# Fitting a minibinder to YjaB

This site on YjaB, a putative bacterial N-acetyltransferase, mixes hydrophobic side chains with amides and charged groups. A binder has to cover the greasy surface while compensating polar groups for the water they lose. Every structure and binding effect here was computed, and none was measured.

Target sequence: MKVDIRQYKVSDLEGVLGSWEVATRLAHPFMTDEFIAQERKNVAEIYMPNTDTWVAELKGEIKGFIALMGNEVGAIFLQPTCHGQGIGKALMDKAQAIHGNLEVEVFKVNNLGRNFYSKYGFEQLEEKLHEPTGQQVLRLKFTANKARL

Starting 74-residue minibinder: SEEVERIYRDATRRFRRLIRAMREYGIPEEILRDFKREFRRIARRFLRSGDPRELMEFLTEVLKYYVREKGFWK

Here is the predicted structure of the unmutated complex.
């Protein structure tokens, strides 16, 4: 596998938006087209300008990305065809190398995401109701190895 | 200095976009006013010290608040 994990640049925006939209429609079928359109605008105008984002690139195509808000993972998305190839782990390894300890929130019903985080070594900190969606949200934490220099 | 002024203008623009997005989403004005008050305090410290770290961290915390209120990308 020849995937390059590198820092996001503005020319990647359409690839990021494409990967995000495909993944989001599969993971969150309850989202309306209207909500997706608004979030697409937020990704472009709010999230990408204000996050530390790393992309997974293969042959000039963005296959996924991880967006960081300090040590909190704001998003990690992969094109569906890239699942099971270690790309998600590679993106998360980059985040862990930068920050050590990480935190993330995930919908309780998102079994794919929860399984990924659990296998990576995240542990649950709390559970709460997300009022706007009516869904339960888990807050998870990854704790870096204490022997690390 | 010119660099301090550049950072201040950029941070102000980013903060104003966040506030507008939060208002359009429906975040209560009382909360937005609290963020604005804190931004002014932190920006004044930055203008005196020239150290942008607290200002950049504050912008990140406002973004975290907004993302958490809306839900997740994932």
């Amino acid at each position: 596998m020849k995937v390059d994990i590198r820092q996001y640049k503005v020319s990647d925006l359409e690839g990021v938006l494409g990967s995000w939209e495909v993944a989001t429609r599969l993971a969150h079928p309850f989202m309306t087209d209207e909500f997706i359109a608004q979030e697409r605008k937020n990704v472009a105008e709010i999230y990408m300008p204000n996050t530390d984002t790393w992309v997974a690139e293969l042959k000039g195509e963005i296959k996924g990305f991880i967006a960081l808000m300090g040590n909190e993972v704001g998003a990690i998305f992969l094109q569906p065809t890239c699942h099971g190839q270690g790309i998600g782990k590679a993106l998360m390894d980059k985040a862990q190398a930068i920050h050590g300890n990480l935190e993330v929130e995930v919908f309780k019903v998102n079994n794919l995401g929860r399984n990924f985080y659990s296998k990576y070594g995240f542990e649950q900190l709390e559970e709460k109701l997300h009022e706007p969606t009516g869904q339960q949200v888990l807050r998870l934490k990854f704790t870096a190895n204490k022997a690390r220099l | 200095s010119e660099e301090v002024e550049r950072i201040y203008r950029d941070a102000t623009r980013r903060f104003r976009r966040l506030i507008r997005a939060m208002r359009e989403y429906g975040i209560p004005e009382e909360i937005l006013r609290d963020f604005k008050r804190e931004f002014r305090r932190i920006a004044r410290r930055f203008l005196r010290s020239g150290d942008p770290r607290e200002l950049m961290e504050f912008l990140t915390e406002v973004l975290k608040y907004y993302v958490r209120e809306k839900g997740f990308w994932k």

The binder initially met the target through helix 1, helix 3 and its C-terminal tail. Each round mutated the parent, meaning the best design so far.

## The tail and nearby helices

Round 1 examined L18M with F72G, and the result was a predicted gain over the parent. On helix 1, L18 had only grazed target I46, whereas methionine lay against target N50. Tail position 72 traded ring contacts with target F107 and V137 for a backbone hydrogen bond to target E39, perhaps allowed by glycine's flexibility. Both mutations were carried forward.

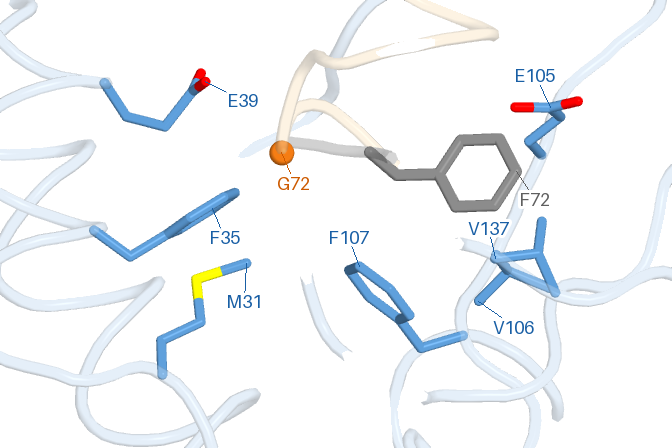
F72G near target E39, F107 and V137, with the old side chain gray, the new residue orange and target residues blue. In every panel, a dashed line is a polar contact in that particular model; only those that persist from model to model count as bonds in the text.

With R68Y and G72A in place, the round 2 binder was predicted to underperform the parent. On helix 3, R68 lost its salt bridge to target E72, and the tyrosine settled against target E105. A72 touched target F35 and E39 but lacked glycine's hydrogen bond. Either lost polar contact could have been responsible.

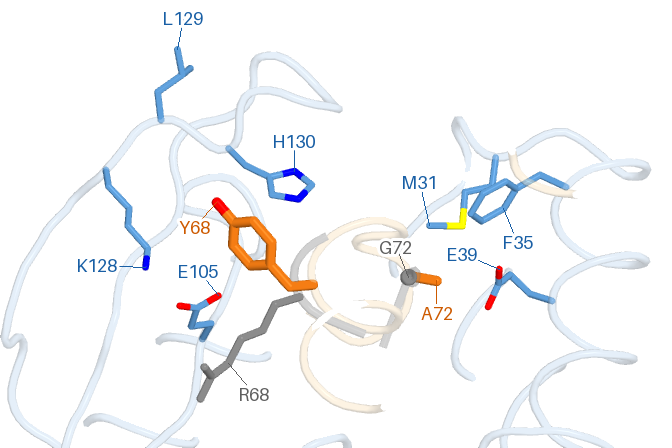
R68Y and G72A with target F35, E39, E105 and H130.

In round 3, R14L and G72R sharply decreased the binder's predicted affinity. In the parent, these positions had hydrogen-bonded to target N50 and E39, respectively. The variant could not be placed reliably on the target, so no new contacts could explain the loss.

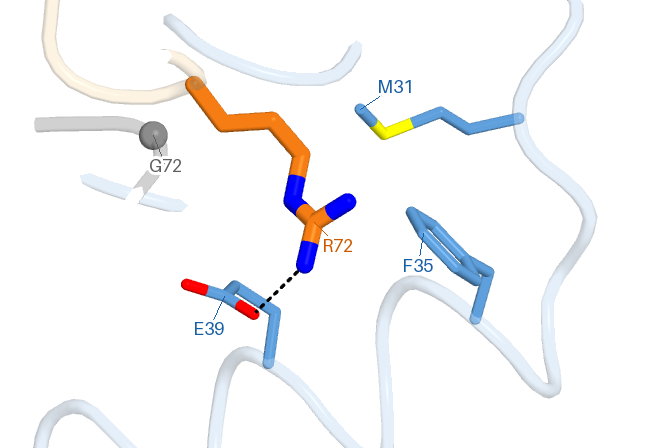
G72R with target M31, F35 and E39.

## The helical face

R17K with L63E, in round 4, greatly weakened predicted binding. On helix 1, K17 gained a salt bridge to target E45. On helix 3, however, L63 had nestled against target Y47, N50 and M69, while glutamate merely skimmed the surface, and the binder shifted. Burying a carboxylate in this largely nonpolar patch was probably costly.

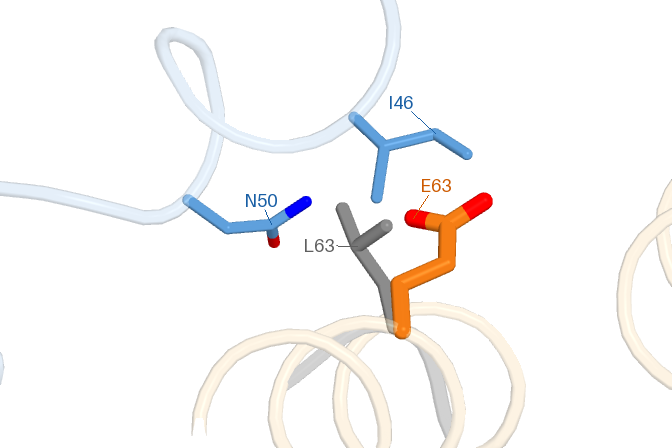
L63E near target I46 and N50, with the old binder overlaid on the new pose.

Round 5 tested R14I with Y66A and returned a large predicted loss. I14 still touched target N50 but could not replace arginine's hydrogen bond. On helix 3, Y66 had covered target N42, I46 and Y47 and hydrogen-bonded to N42. Alanine hardly reached Y47, presumably leaving that surface poorly filled.

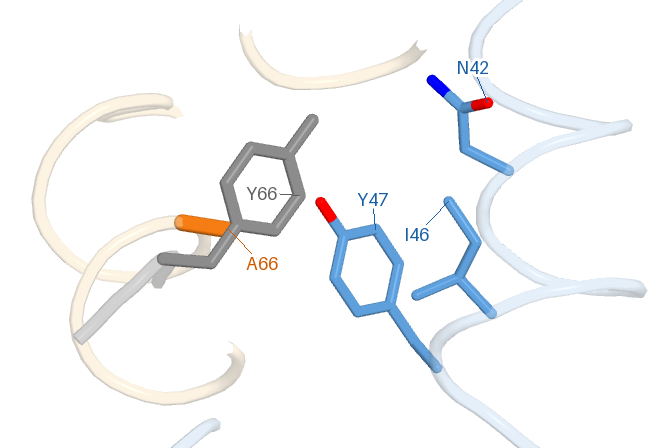
Y66A with target N42, I46 and Y47.

Carrying K64V and R68Q, the round 6 binder fell far short of the parent in the predictions. V64 kept lysine's contact with target M69, while Q68 moved against target E105 and gave up the salt bridge to target E72. Alongside round 2, this suggested that arginine's charge was useful despite the nearby positive charge of target R139.

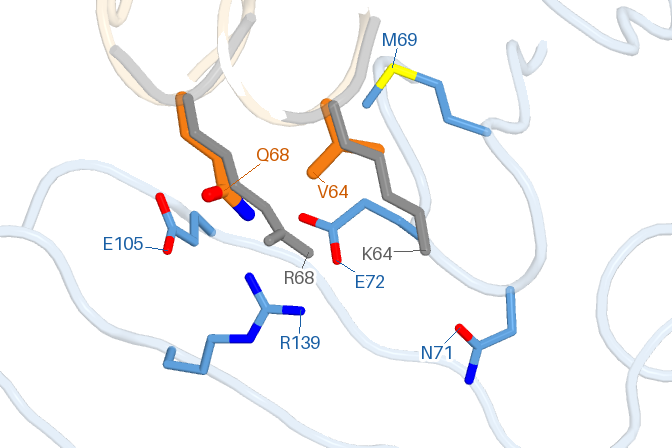
R68Q and K64V with target M69, E72, E105 and R139.

In round 7, R9A and Y66F increased predicted affinity. Position 9, on helix 1, made no lasting target contact before or after. F66 kept the ring contacts with target N42, I46 and Y47 without tyrosine's hydrogen bond, suggesting that the ring mattered more than the hydroxyl. Neither mutation could be credited alone, and both entered the parent.

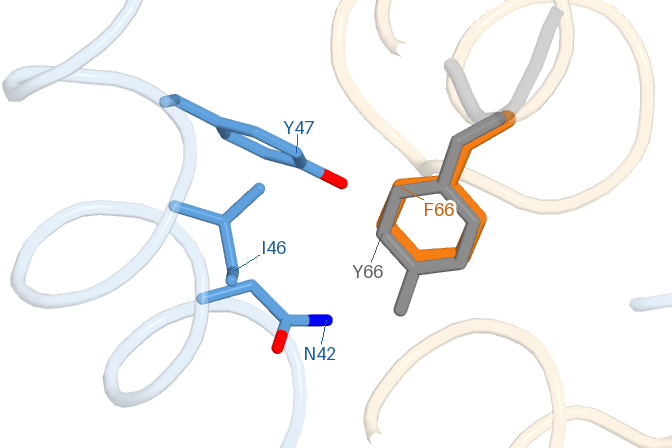
Y66F with target N42, I46 and Y47.

## The tail pocket and its surroundings

G72E with W73I weakened predicted binding in round 8. Binder W73 had occupied a pocket lined by target W20, V43, Y47, M48, F65, A67, G74 and A75; the smaller isoleucine reached only target F77. The new glutamate also lost glycine's hydrogen bond and sat near the like charge of target E39. Poor filling and repulsion were both plausible causes.

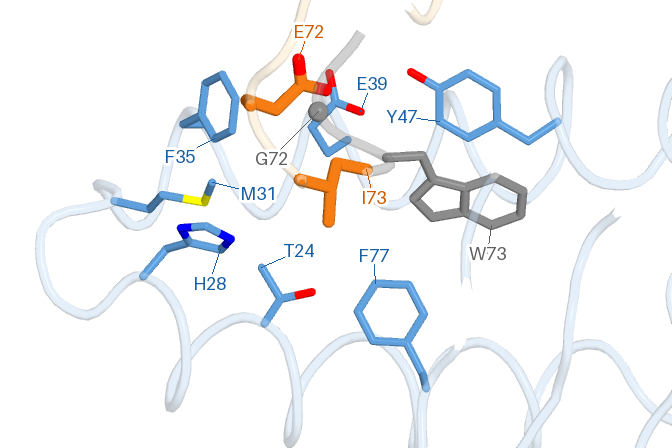
W73I and G72E with target F35, E39, Y47 and F77.

Round 9 examined L63F with K74Q, and the prediction was a large loss. F63 touched more of the target than leucine had, adding I46 and T51, but more contact need not mean better fit. At the tail's tip, Q74 lost lysine's salt bridge to target E105 and its contacts with target F107, H130 and V137, possibly releasing an anchor.

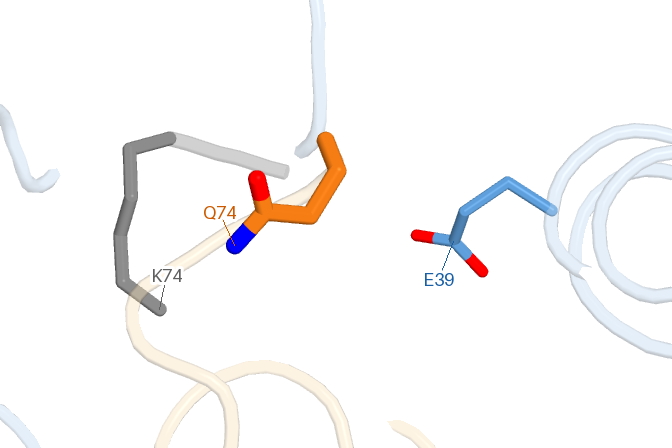
K74Q near target E39, with the old binder overlaid on the new pose.

## The helices and their margins

With R17N and M56E, the round 10 binder was predicted to outperform the parent. Position 17 only brushed target E45 and I46 in either form, and position 56, on helix 3, had no persistent target contact. The contacts did not explain the gain. Both mutations were kept.

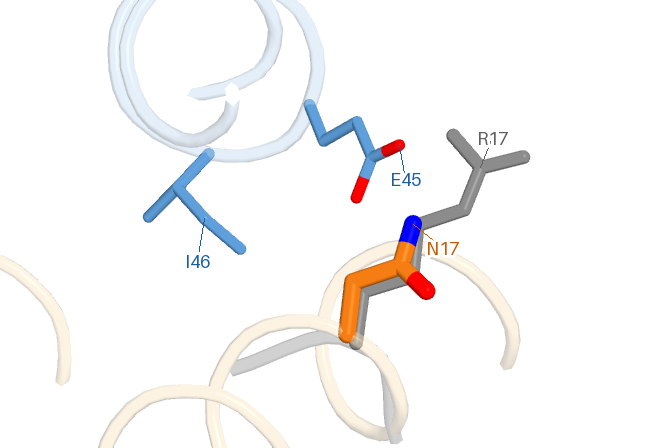
R17N with target E45 and I46.

In round 11, R20K and F66D greatly decreased predicted affinity. On helix 1, R20 had formed a salt bridge with target E45, which lysine did not maintain despite its equal charge. D66 lost the ring's contact with target Y47 and scarcely met target I46. As with alanine, the likely problem there was poor coverage of a hydrophobic surface.

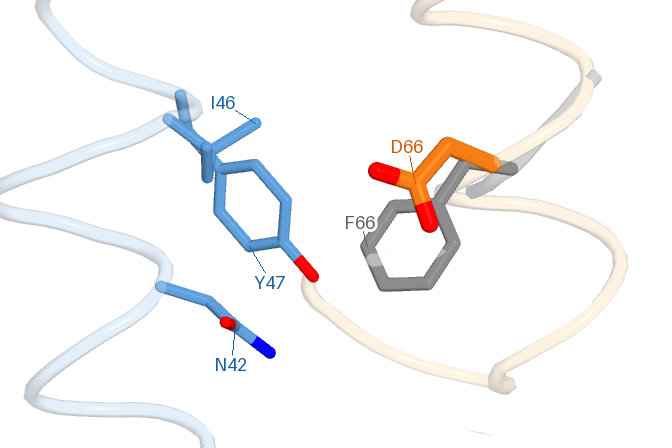
F66D with target N42, I46 and Y47.

L59N with G71N, in round 12, greatly weakened predicted binding. Position 59, on helix 3, lost a glancing contact with target N50. In the tail, N71 leaned on target F107 and H130 but lacked glycine's backbone hydrogen bond to H130. The tail may have been displaced, or losing leucine may have loosened the binder's own core.

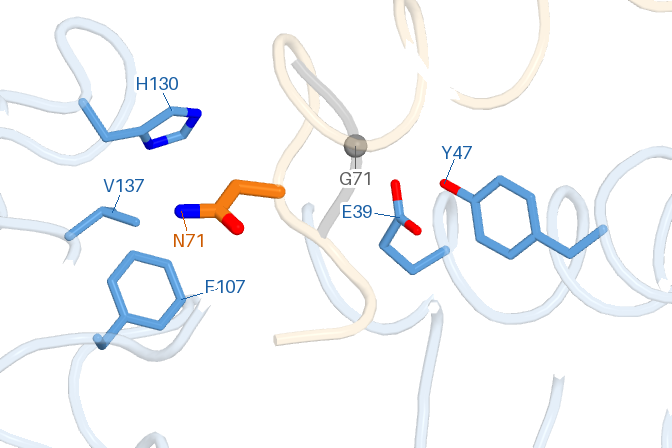
G71N with target F107, H130 and V137.

Round 13 tested R14Y with E69F and gave a large predicted loss. R14 had hydrogen-bonded to target N50 and the backbone of target P49, whereas tyrosine simply rested against P49. On helix 3, F69 gained firmer contacts with target H130 and P132. These apparently could not offset the weakened hold of helix 1, where M18 and A21 also lost contacts.

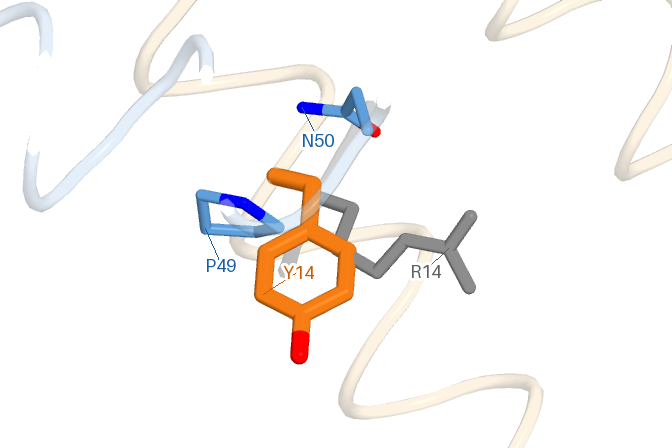
R14Y with target P49 and N50.

## The tail and the edge of helix 1

With G71R and W73F in place, the round 14 binder was predicted to underperform the parent. R71 gained a salt bridge to target E105 but lost the backbone hydrogen bond to target H130. F73 stayed in the pocket without reaching target W20 or M48, suggesting that the smaller ring replaced tryptophan only in part.

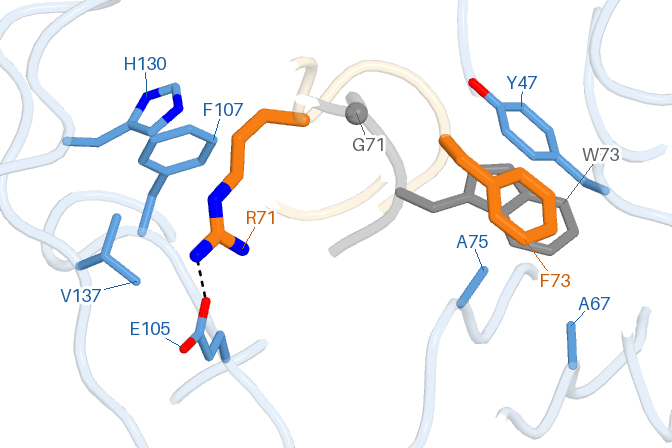
W73F and G71R with target Y47, A67, A75, E105 and H130.

In round 15, N17R and P52S did not appreciably alter predicted affinity, and the parent was retained. The restored arginine grazed target E45 and I46 just as asparagine had, and position 52, on helix 3, formed no stable target contact. This hinted that round 10 owed more to M56E, although P52S clouded the comparison.

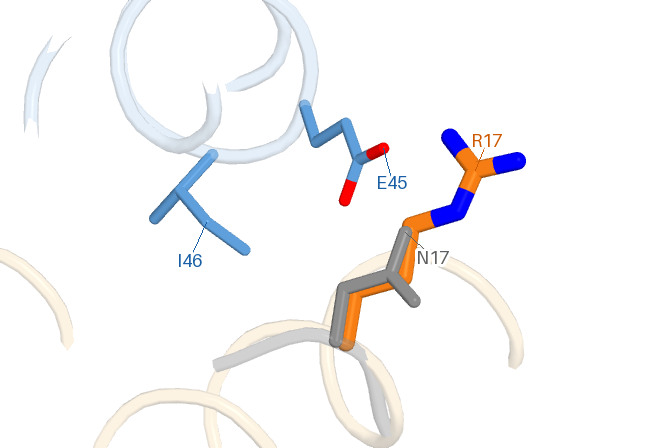
N17R with target E45 and I46.

R20P with G72Y weakened predicted binding in round 16. Proline removed the salt bridge to target E45 and may have distorted helix 1. Y72 spread across target F35, E39, H130, P132 and T133, but lost glycine's backbone hydrogen bonds to target E39 and Y47. Added side-chain contact again seemed a poor exchange for a close backbone approach.

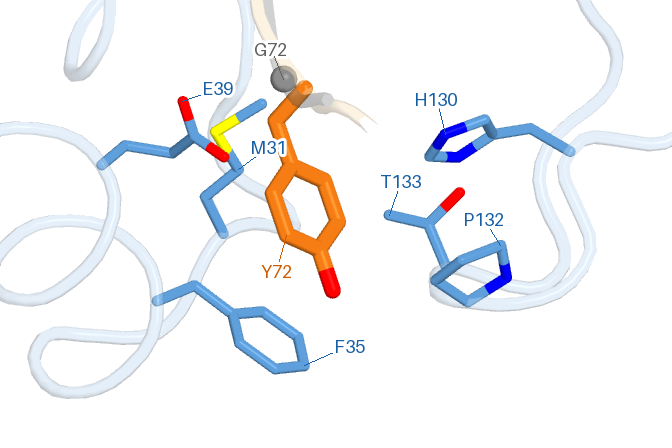
G72Y with target F35, E39, H130, P132 and T133.

## The interface as a whole

The best design came from round 10 and carried R9A, R17N, L18M, M56E, Y66F and F72G. It was predicted to bind far better than the starting design, with a confidently modelled interface.

Final sequence: SEEVERIYADATRRFRNMIRAMREYGIPEEILRDFKREFRRIARRFLRSGDPRELEEFLTEVLKYFVREKGGWK

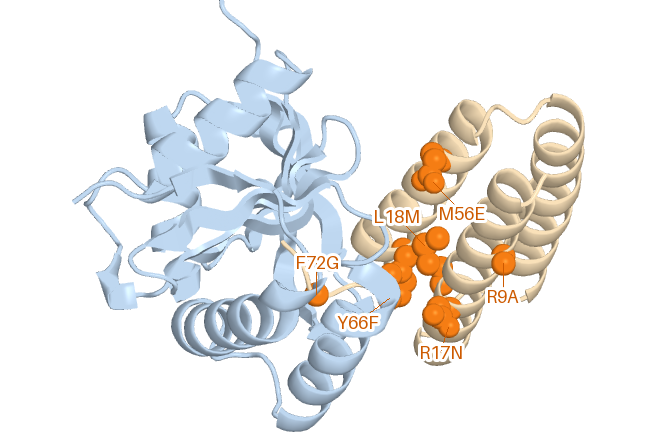
The final complex, with the target pale blue, the binder pale orange and side chains that differ from the start as orange spheres.

Because mutations came in pairs, preferences at single positions remain inferences. In the binder's tail, the predictions favored tryptophan at 73 to fill the hydrophobic pocket, glycines at 71 and 72 to bring the backbone to target H130, E39 and Y47, and lysine at 74 beside target E105.

On helix 3, they favored leucine at 63 against target Y47 and M69, an aromatic ring at 66 over target I46 and Y47, and arginine at 68 facing target E72. On helix 1, they favored arginine at 14 for hydrogen bonds to target P49 and N50, and at 20 for pairing with target E45, with methionine at 18 lying between them.

The predictions disfavored designs that put acids at binder positions 63 or 66, shrank W73, replaced either tail glycine, or gave up those arginine and lysine interactions, even when the replacement touched more of the target.